# Minibinder variants against a CopY family transcriptional regulator

The target was a CopY family transcriptional regulator from Gammaproteobacteria.

Target sequence: MTNSNGLSRRERQILDLIYKHGEASVKDVQQALDDGSSDSTIRTLLGILISKKKLSRREAGMKYIYKPTVERKKASIMALERVVSTFFDESPLLAVNSLLEMKKGKITKEEIEQLEALIRKNK

Starting binder: MSEEEKKIQKAIDKLKVKGMLAGLNGDEQGFVNMLAKLEGEKEEIFEGWKSLSPKKRKALIKAIVKSQLKNPEFVKNITKEEREELEEGLKKFN

Predicted structure:
Amino acid sequence: MTNSNGLSRRERQILDLIYKHGEASVKDVQQALDDGSSDSTIRTLLGILISKKKLSRREAGMKYIYKPTVERKKASIMALERVVSTFFDESPLLAVNSLLEMKKGKITKEEIEQLEALIRKNK
Amino acid sequence: MSEEEKKIQKAIDKLKVKGMLAGLNGDEQGFVNMLAKLEGEKEEIFEGWKSLSPKKRKALIKAIVKSQLKNPEFVKNITKEEREELEEGLKKFN
């Protein structure tokens, strides 16, 4: 069973493709996957990624364009902070974890510095 | 806790010991692989790790191991040999 932040293998594959291209249509994803997946299957996976708040979409003419809700660099820092925080249960880090969850979608330079300072304090 | 949850927690604790010992022994890839498996977002974890300076990576390894050795539930769930290996590695770790 995946955790609340986990993606299936297929979902991750599509998300990574979209990160690499910056944005993508269903056709763009289908061509990049090149594995015979139907339009319907790809639309379903994109919908799941939207429901998990990993993608957003906009209308562009006669089609939808999908892009990540969080820039890859920010998403990478958030993921690292999430897993690191699990090692500090029942510690001052519980307050930090609450702050990080409240600010889903954006990680500031200030938040990164807070994590680093807390790690330094626990040395 | 159910029997399934106990099995999962035991596997998690074993993964943690392996990854932490790897980090203490200079195998940062082994440490970050542990993080990636726990989070389930391999590419994000690898990219986040790369964004840290070498000094901050070492500080993070040290802080995580130190915190886990102070956690009674983790210490209860590992062997005496595993605990001693972690403590010895931590003493030698700069």

All structures and binding effects described here were computed, and none was measured.

1. K16Y with L52F was predicted to impair binding relative to the starting design. Binder K16 had rested on target F87, and L52, in a loop, on target L80. The aromatic rings may have been too bulky, but the variant could not be placed reliably, so its contacts offered no explanation.

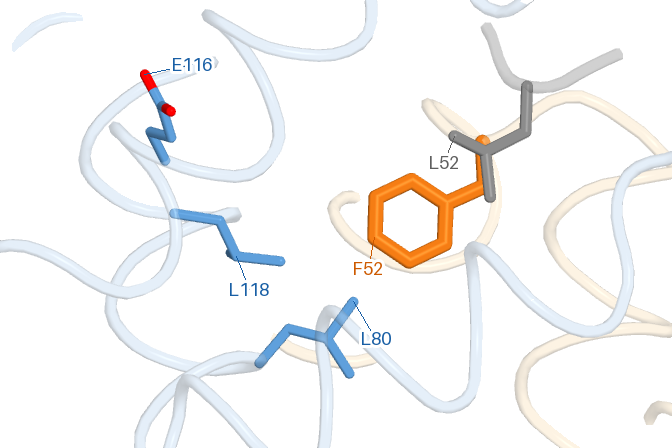
L52F near target L80, E116 and L118, with the old side chain in gray, the new one in orange and target residues in blue. Each close-up shows one of several predicted models, with close polar atoms joined by dashes; the description keeps to bonds found in a majority of the models.

2. E47L with K56Y left predicted binding essentially unchanged. Binder position 47, in helix 3, went from grazing target R72 and S76 to packing against Y19 and S76. In helix 4, K56 had lacked a stable partner, whereas the tyrosine hydrogen-bonded to the target's S98 backbone and touched E101, M102 and I107. These added contacts brought no net gain, and the starting design was kept.

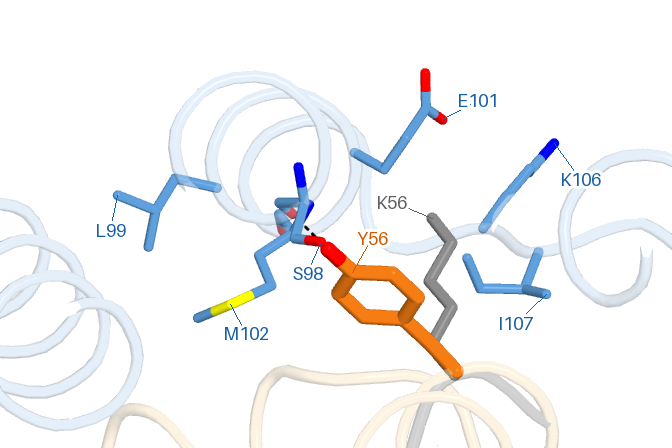
K56Y with target S98, E101, M102 and I107.

3. E44L with K56A was predicted to improve binding greatly and became the best design so far. In binder helix 3, E44 had formed a salt bridge with target R12 and touched A75 and S76. Leucine gave up the bridge and settled against Y19, A75, S76 and A79. The binder shifted, and its E39 gained hydrogen bonds to target N3 and S4. Position 56 had no lasting contact before or after. Removing a charge from this largely nonpolar patch plausibly helped, although neither mutation was tested alone.

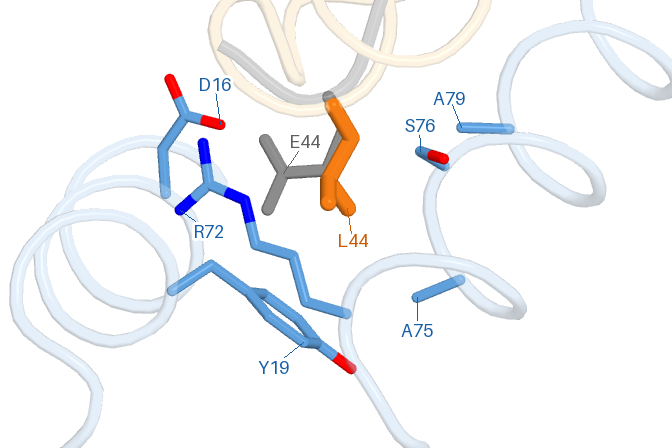
E44L with target Y19, A75, S76 and A79.

4. The variant carrying E4W, E39N and E41V was inferior by the score. Binder N39, in helix 2, kept its backbone hydrogen bonds but lost glutamate's side-chain bonds to target N3 and S4 and its salt bridge with R82. In the following loop, V41 merely touched target D16, where E41 had engaged N3, N5, R12 and R82. Position 4 stayed out of contact. Losing two acids beside the target's arginines was the likely cost.

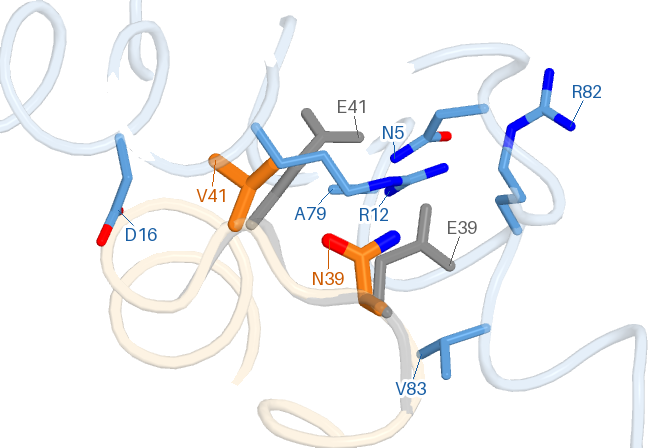
E39N and E41V with target N5, R12, D16, R82 and V83.

5. Together, I12W, L35V and E43D were predicted to impair binding severely. Binder V35, in helix 2, still met target V83 but no longer F87. In helix 3, E43 had contacted target D16 and K20 and paired with R72, which the shorter aspartate only brushed. Position 12 made no stable contact, and binder E39 lost its hold on target N3. Either shortened side chain could have contributed.

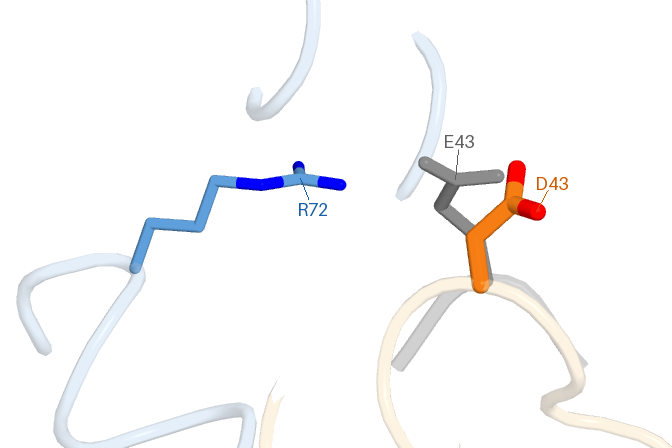
E43D beside target R72.

6. E39S, G48N and N71R gave a variant far inferior by the score. Binder E39 had engaged target N3, S4 and R82, G48 had lain just within reach of S76 and L80, and N71 had touched E90. Serine cannot form a salt bridge, and asparagine needs more room than glycine, but no dependable pose emerged to support either explanation.

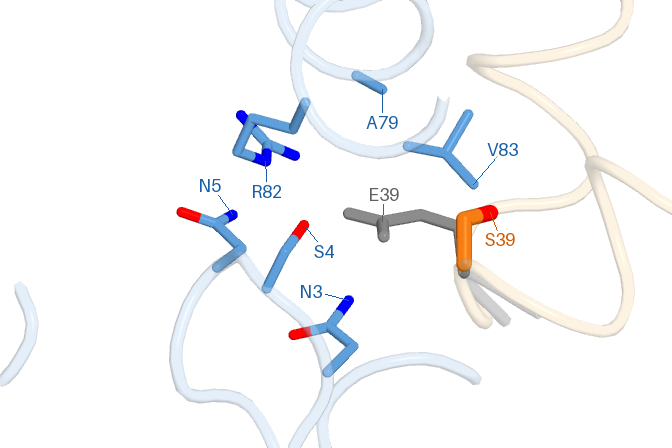
E39S laid onto the earlier pose, with target N3, S4, N5 and R82.

7. Combining E39L, E47D and L60V was predicted to impair binding sharply. Binder L39 lay against target R82 and V83 without the salt bridge or the bonds to N3 and S4. D47 preserved the pairing with target R72, while V60, in helix 4, fell short of target V84, which leucine had reached. Both polar anchoring and hydrophobic packing appeared to suffer.

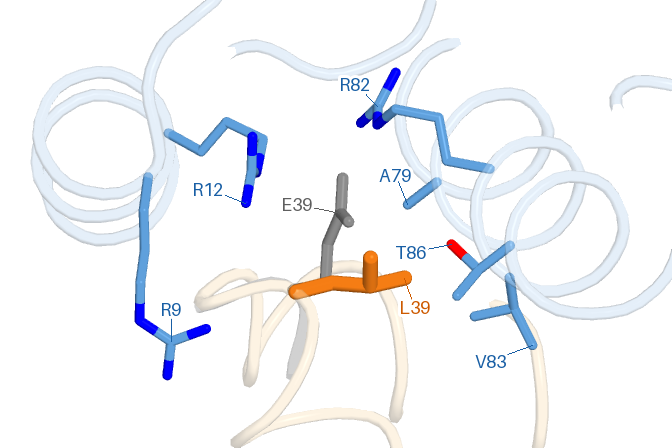
E39L with target R12, R82 and V83.

8. I12F, E41R and I45D were far inferior by the score. Binder R41 paired with target D16 but put a positive charge beside R12 and R82, where glutamate had been complementary. In helix 3, I45 had covered target A79 and V83, whereas aspartate met R72 and S76 instead. Position 12 remained out of contact. The new salt bridges with D16 and R72 apparently could not offset the repulsion and lost packing.

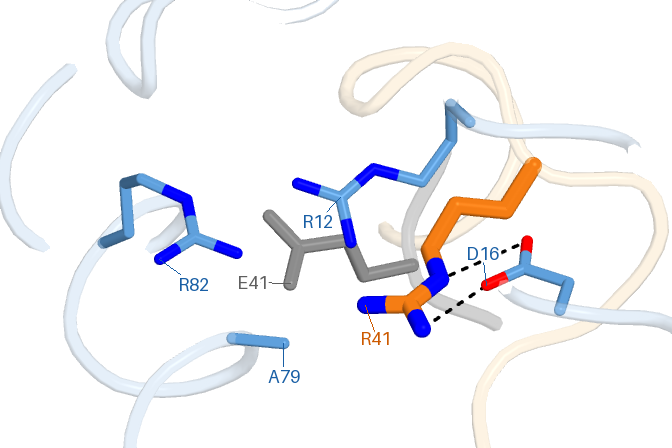
E41R with target R12, D16, A79 and R82.

9. L38F, S51I and I64F were predicted to impair binding. Binder F38, in helix 2, added target V83 to its F87 contact, and I51 packed against Y19, K73 and I77, where serine had only skimmed I77. However, F64, in helix 4, lost isoleucine's contact with target F88, and binder L35 came away from F87. The larger side chains may have displaced the binder from these rings.

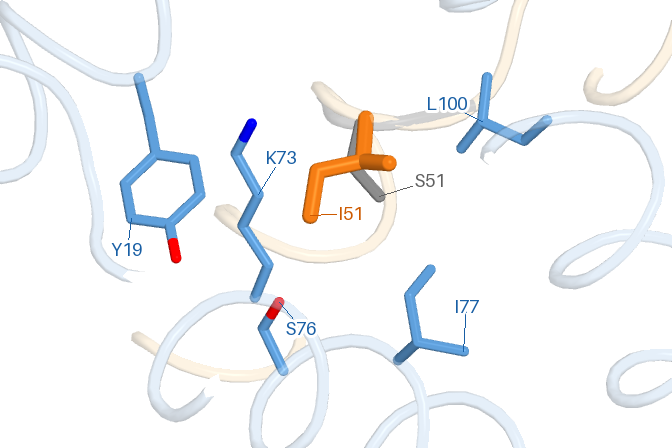
S51I with target Y19, K73 and I77.

10. With E43K and E47K, the design was far inferior by the score. Both glutamates in binder helix 3 had formed salt bridges with target R72. K43 paired with target D16 instead, K47 lay against R72 and S76, and binder E39 lost target N3. Reversing two charges next to an arginine probably unsettled the pose.

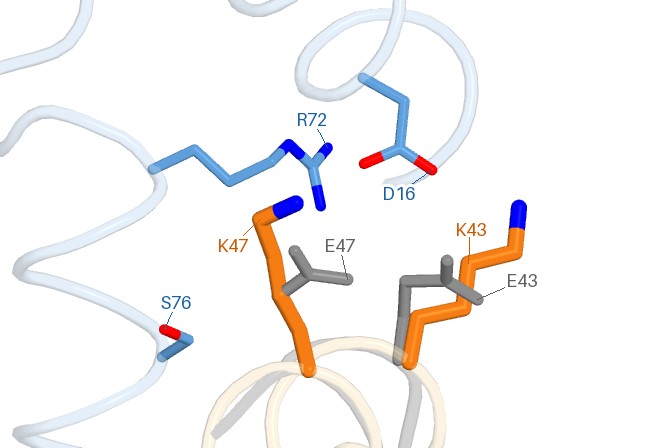
E43K and E47K with target D16, R72 and S76.

11. M1R, I8L and L44S were about level by the score and were not adopted. Binder S44 only lightly touched the target patch at Y19, A75, S76 and A79 that leucine had filled. Position 1 had no stable partner, and L8 gained a contact with the target's M1. The tolerance for serine suggested that removing the glutamate at 44 had mattered more than leucine's packing.

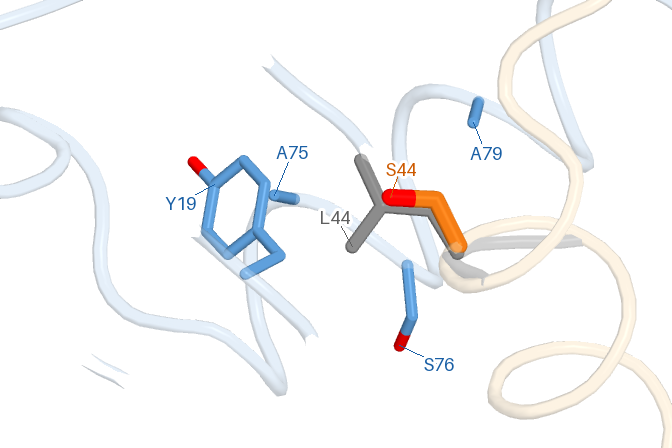
L44S with target Y19, A75, S76 and A79.

12. K14H with E39L was predicted to impair binding. Binder L39 retained target V83 and a backbone bond to R12 but lost N3, S4 and R82. Since position 14 had no lasting contact in either form, this was the clearest indication that position 39 benefited from an acidic side chain.

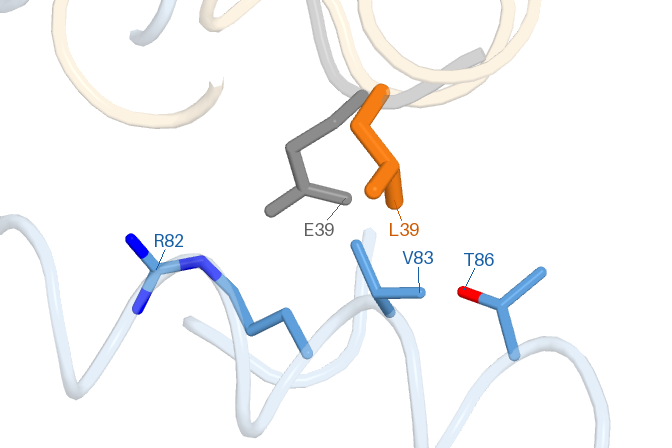
E39L with target R82, V83 and T86.

13. E47F, I64F and P72H produced a variant far inferior by the score. Binder F47 traded the salt bridge with target R72 for packing on R72, K73 and S76, and H72 lost proline's faint contact with target E90. As in variant 9, F64 missed target F88 and binder L35 left F87, hinting that a ring at 64 fitted poorly.

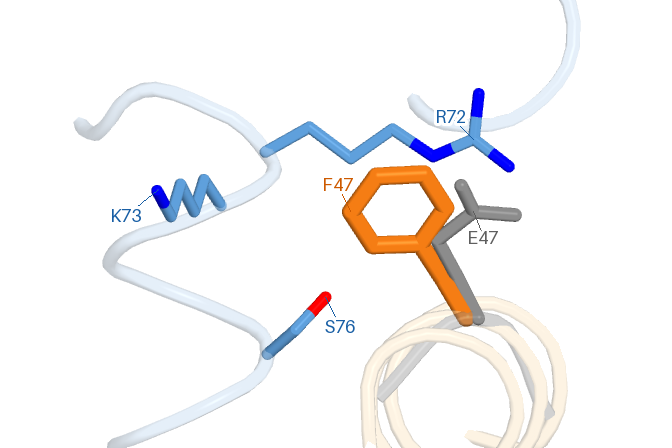
E47F with target R72, K73 and S76.

14. E43M with S51A made little difference to predicted binding, so the best design so far stood. Binder M43 kept the backbone bond to target D16 and lay along Y19, K20 and R72, while A51 lost a marginal contact with I77. Packing by a long, neutral side chain, with no charge beside D16, seemingly compensated for the lost R72 salt bridge.

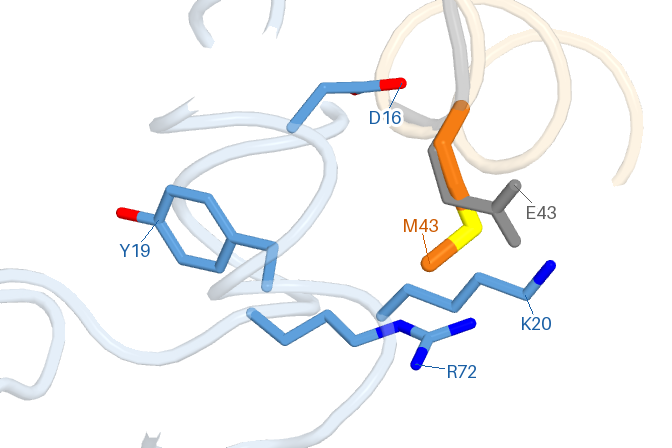
E43M with target D16, Y19, K20 and R72.

15. S2V, L15M and L44F were predicted to impair binding substantially. Binder positions 2 and 15 had no stable target contacts. F44 touched target Y19, R72 and S76 but lost leucine's contacts with A75 and A79, and binder E39 again let go of target N3. The ring was probably too large for a site that accepted leucine and serine.

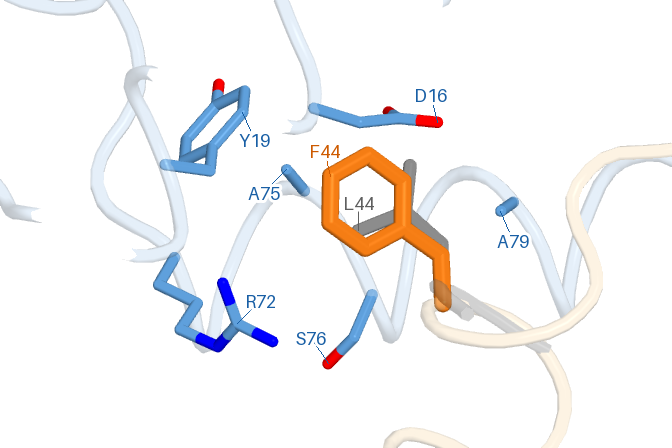
L44F with target Y19, R72, A75, S76 and A79.

16. K42H, E47A and E73I were superior by the score, making this the new best design so far. In binder helix 3, H42 kept lysine's backbone bond to target D16, and A47 gave up the R72 salt bridge, barely reaching R72 and S76. Position 73 stayed out of contact. Binder S53 gained a hydrogen bond to target E111, and E43 no longer placed its charge near target D16. Relief of that repulsion may have helped, but no single mutation could be credited.

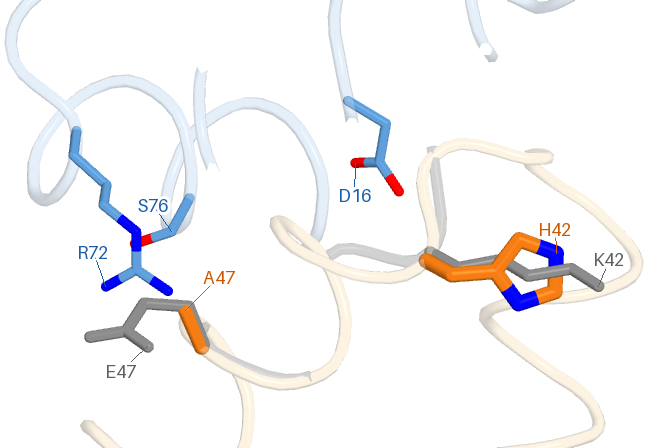
E47A and K42H with target D16, R72 and S76.

Variant 16 was the best design overall, carrying K42H, E44L, E47A, K56A and E73I. Its modelled interface was confident, and it was predicted to bind far better than the starting design.

Final binder: MSEEEKKIQKAIDKLKVKGMLAGLNGDEQGFVNMLAKLEGEHELIFAGWKSLSPKARKALIKAIVKSQLKNPIFVKNITKEEREELEEGLKKFN

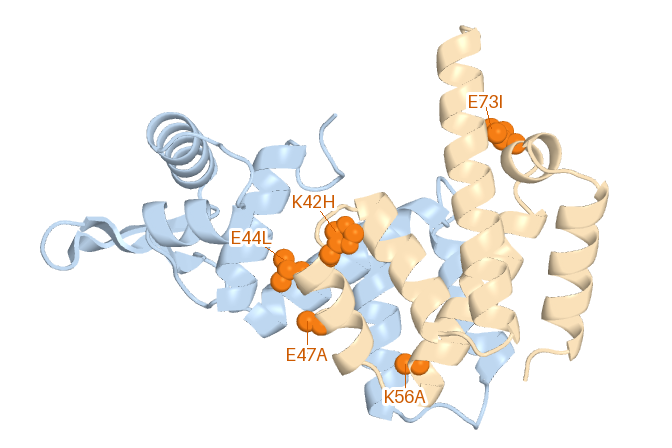
The final complex, with the target in pale blue, the binder in pale orange and the mutated side chains as orange spheres.

The predictions favored a binder that covered target A79, L80, V83, V84, F87 and F88 with aliphatic side chains, here M34, L35, L38, I45, L52, L60, A63 and I64, while binder S67 and Q68 hydrogen-bonded to the F87 backbone. They also favored glutamates at binder positions 39 and 41, facing target N3, S4, R12 and R82. Position 44 did best with an uncharged residue of modest size against target Y19, A75, S76 and A79. Near target R72, either salt bridge appeared dispensable, with methionine tolerated at binder 43 and alanine or leucine at 47.

Judging from variants that all combined several mutations, the predictions argued against replacing binder E39 or E41, shortening L35 or L60, putting a charge at 45, placing lysines at 43 and 47, and introducing aromatic rings at 44 or 64.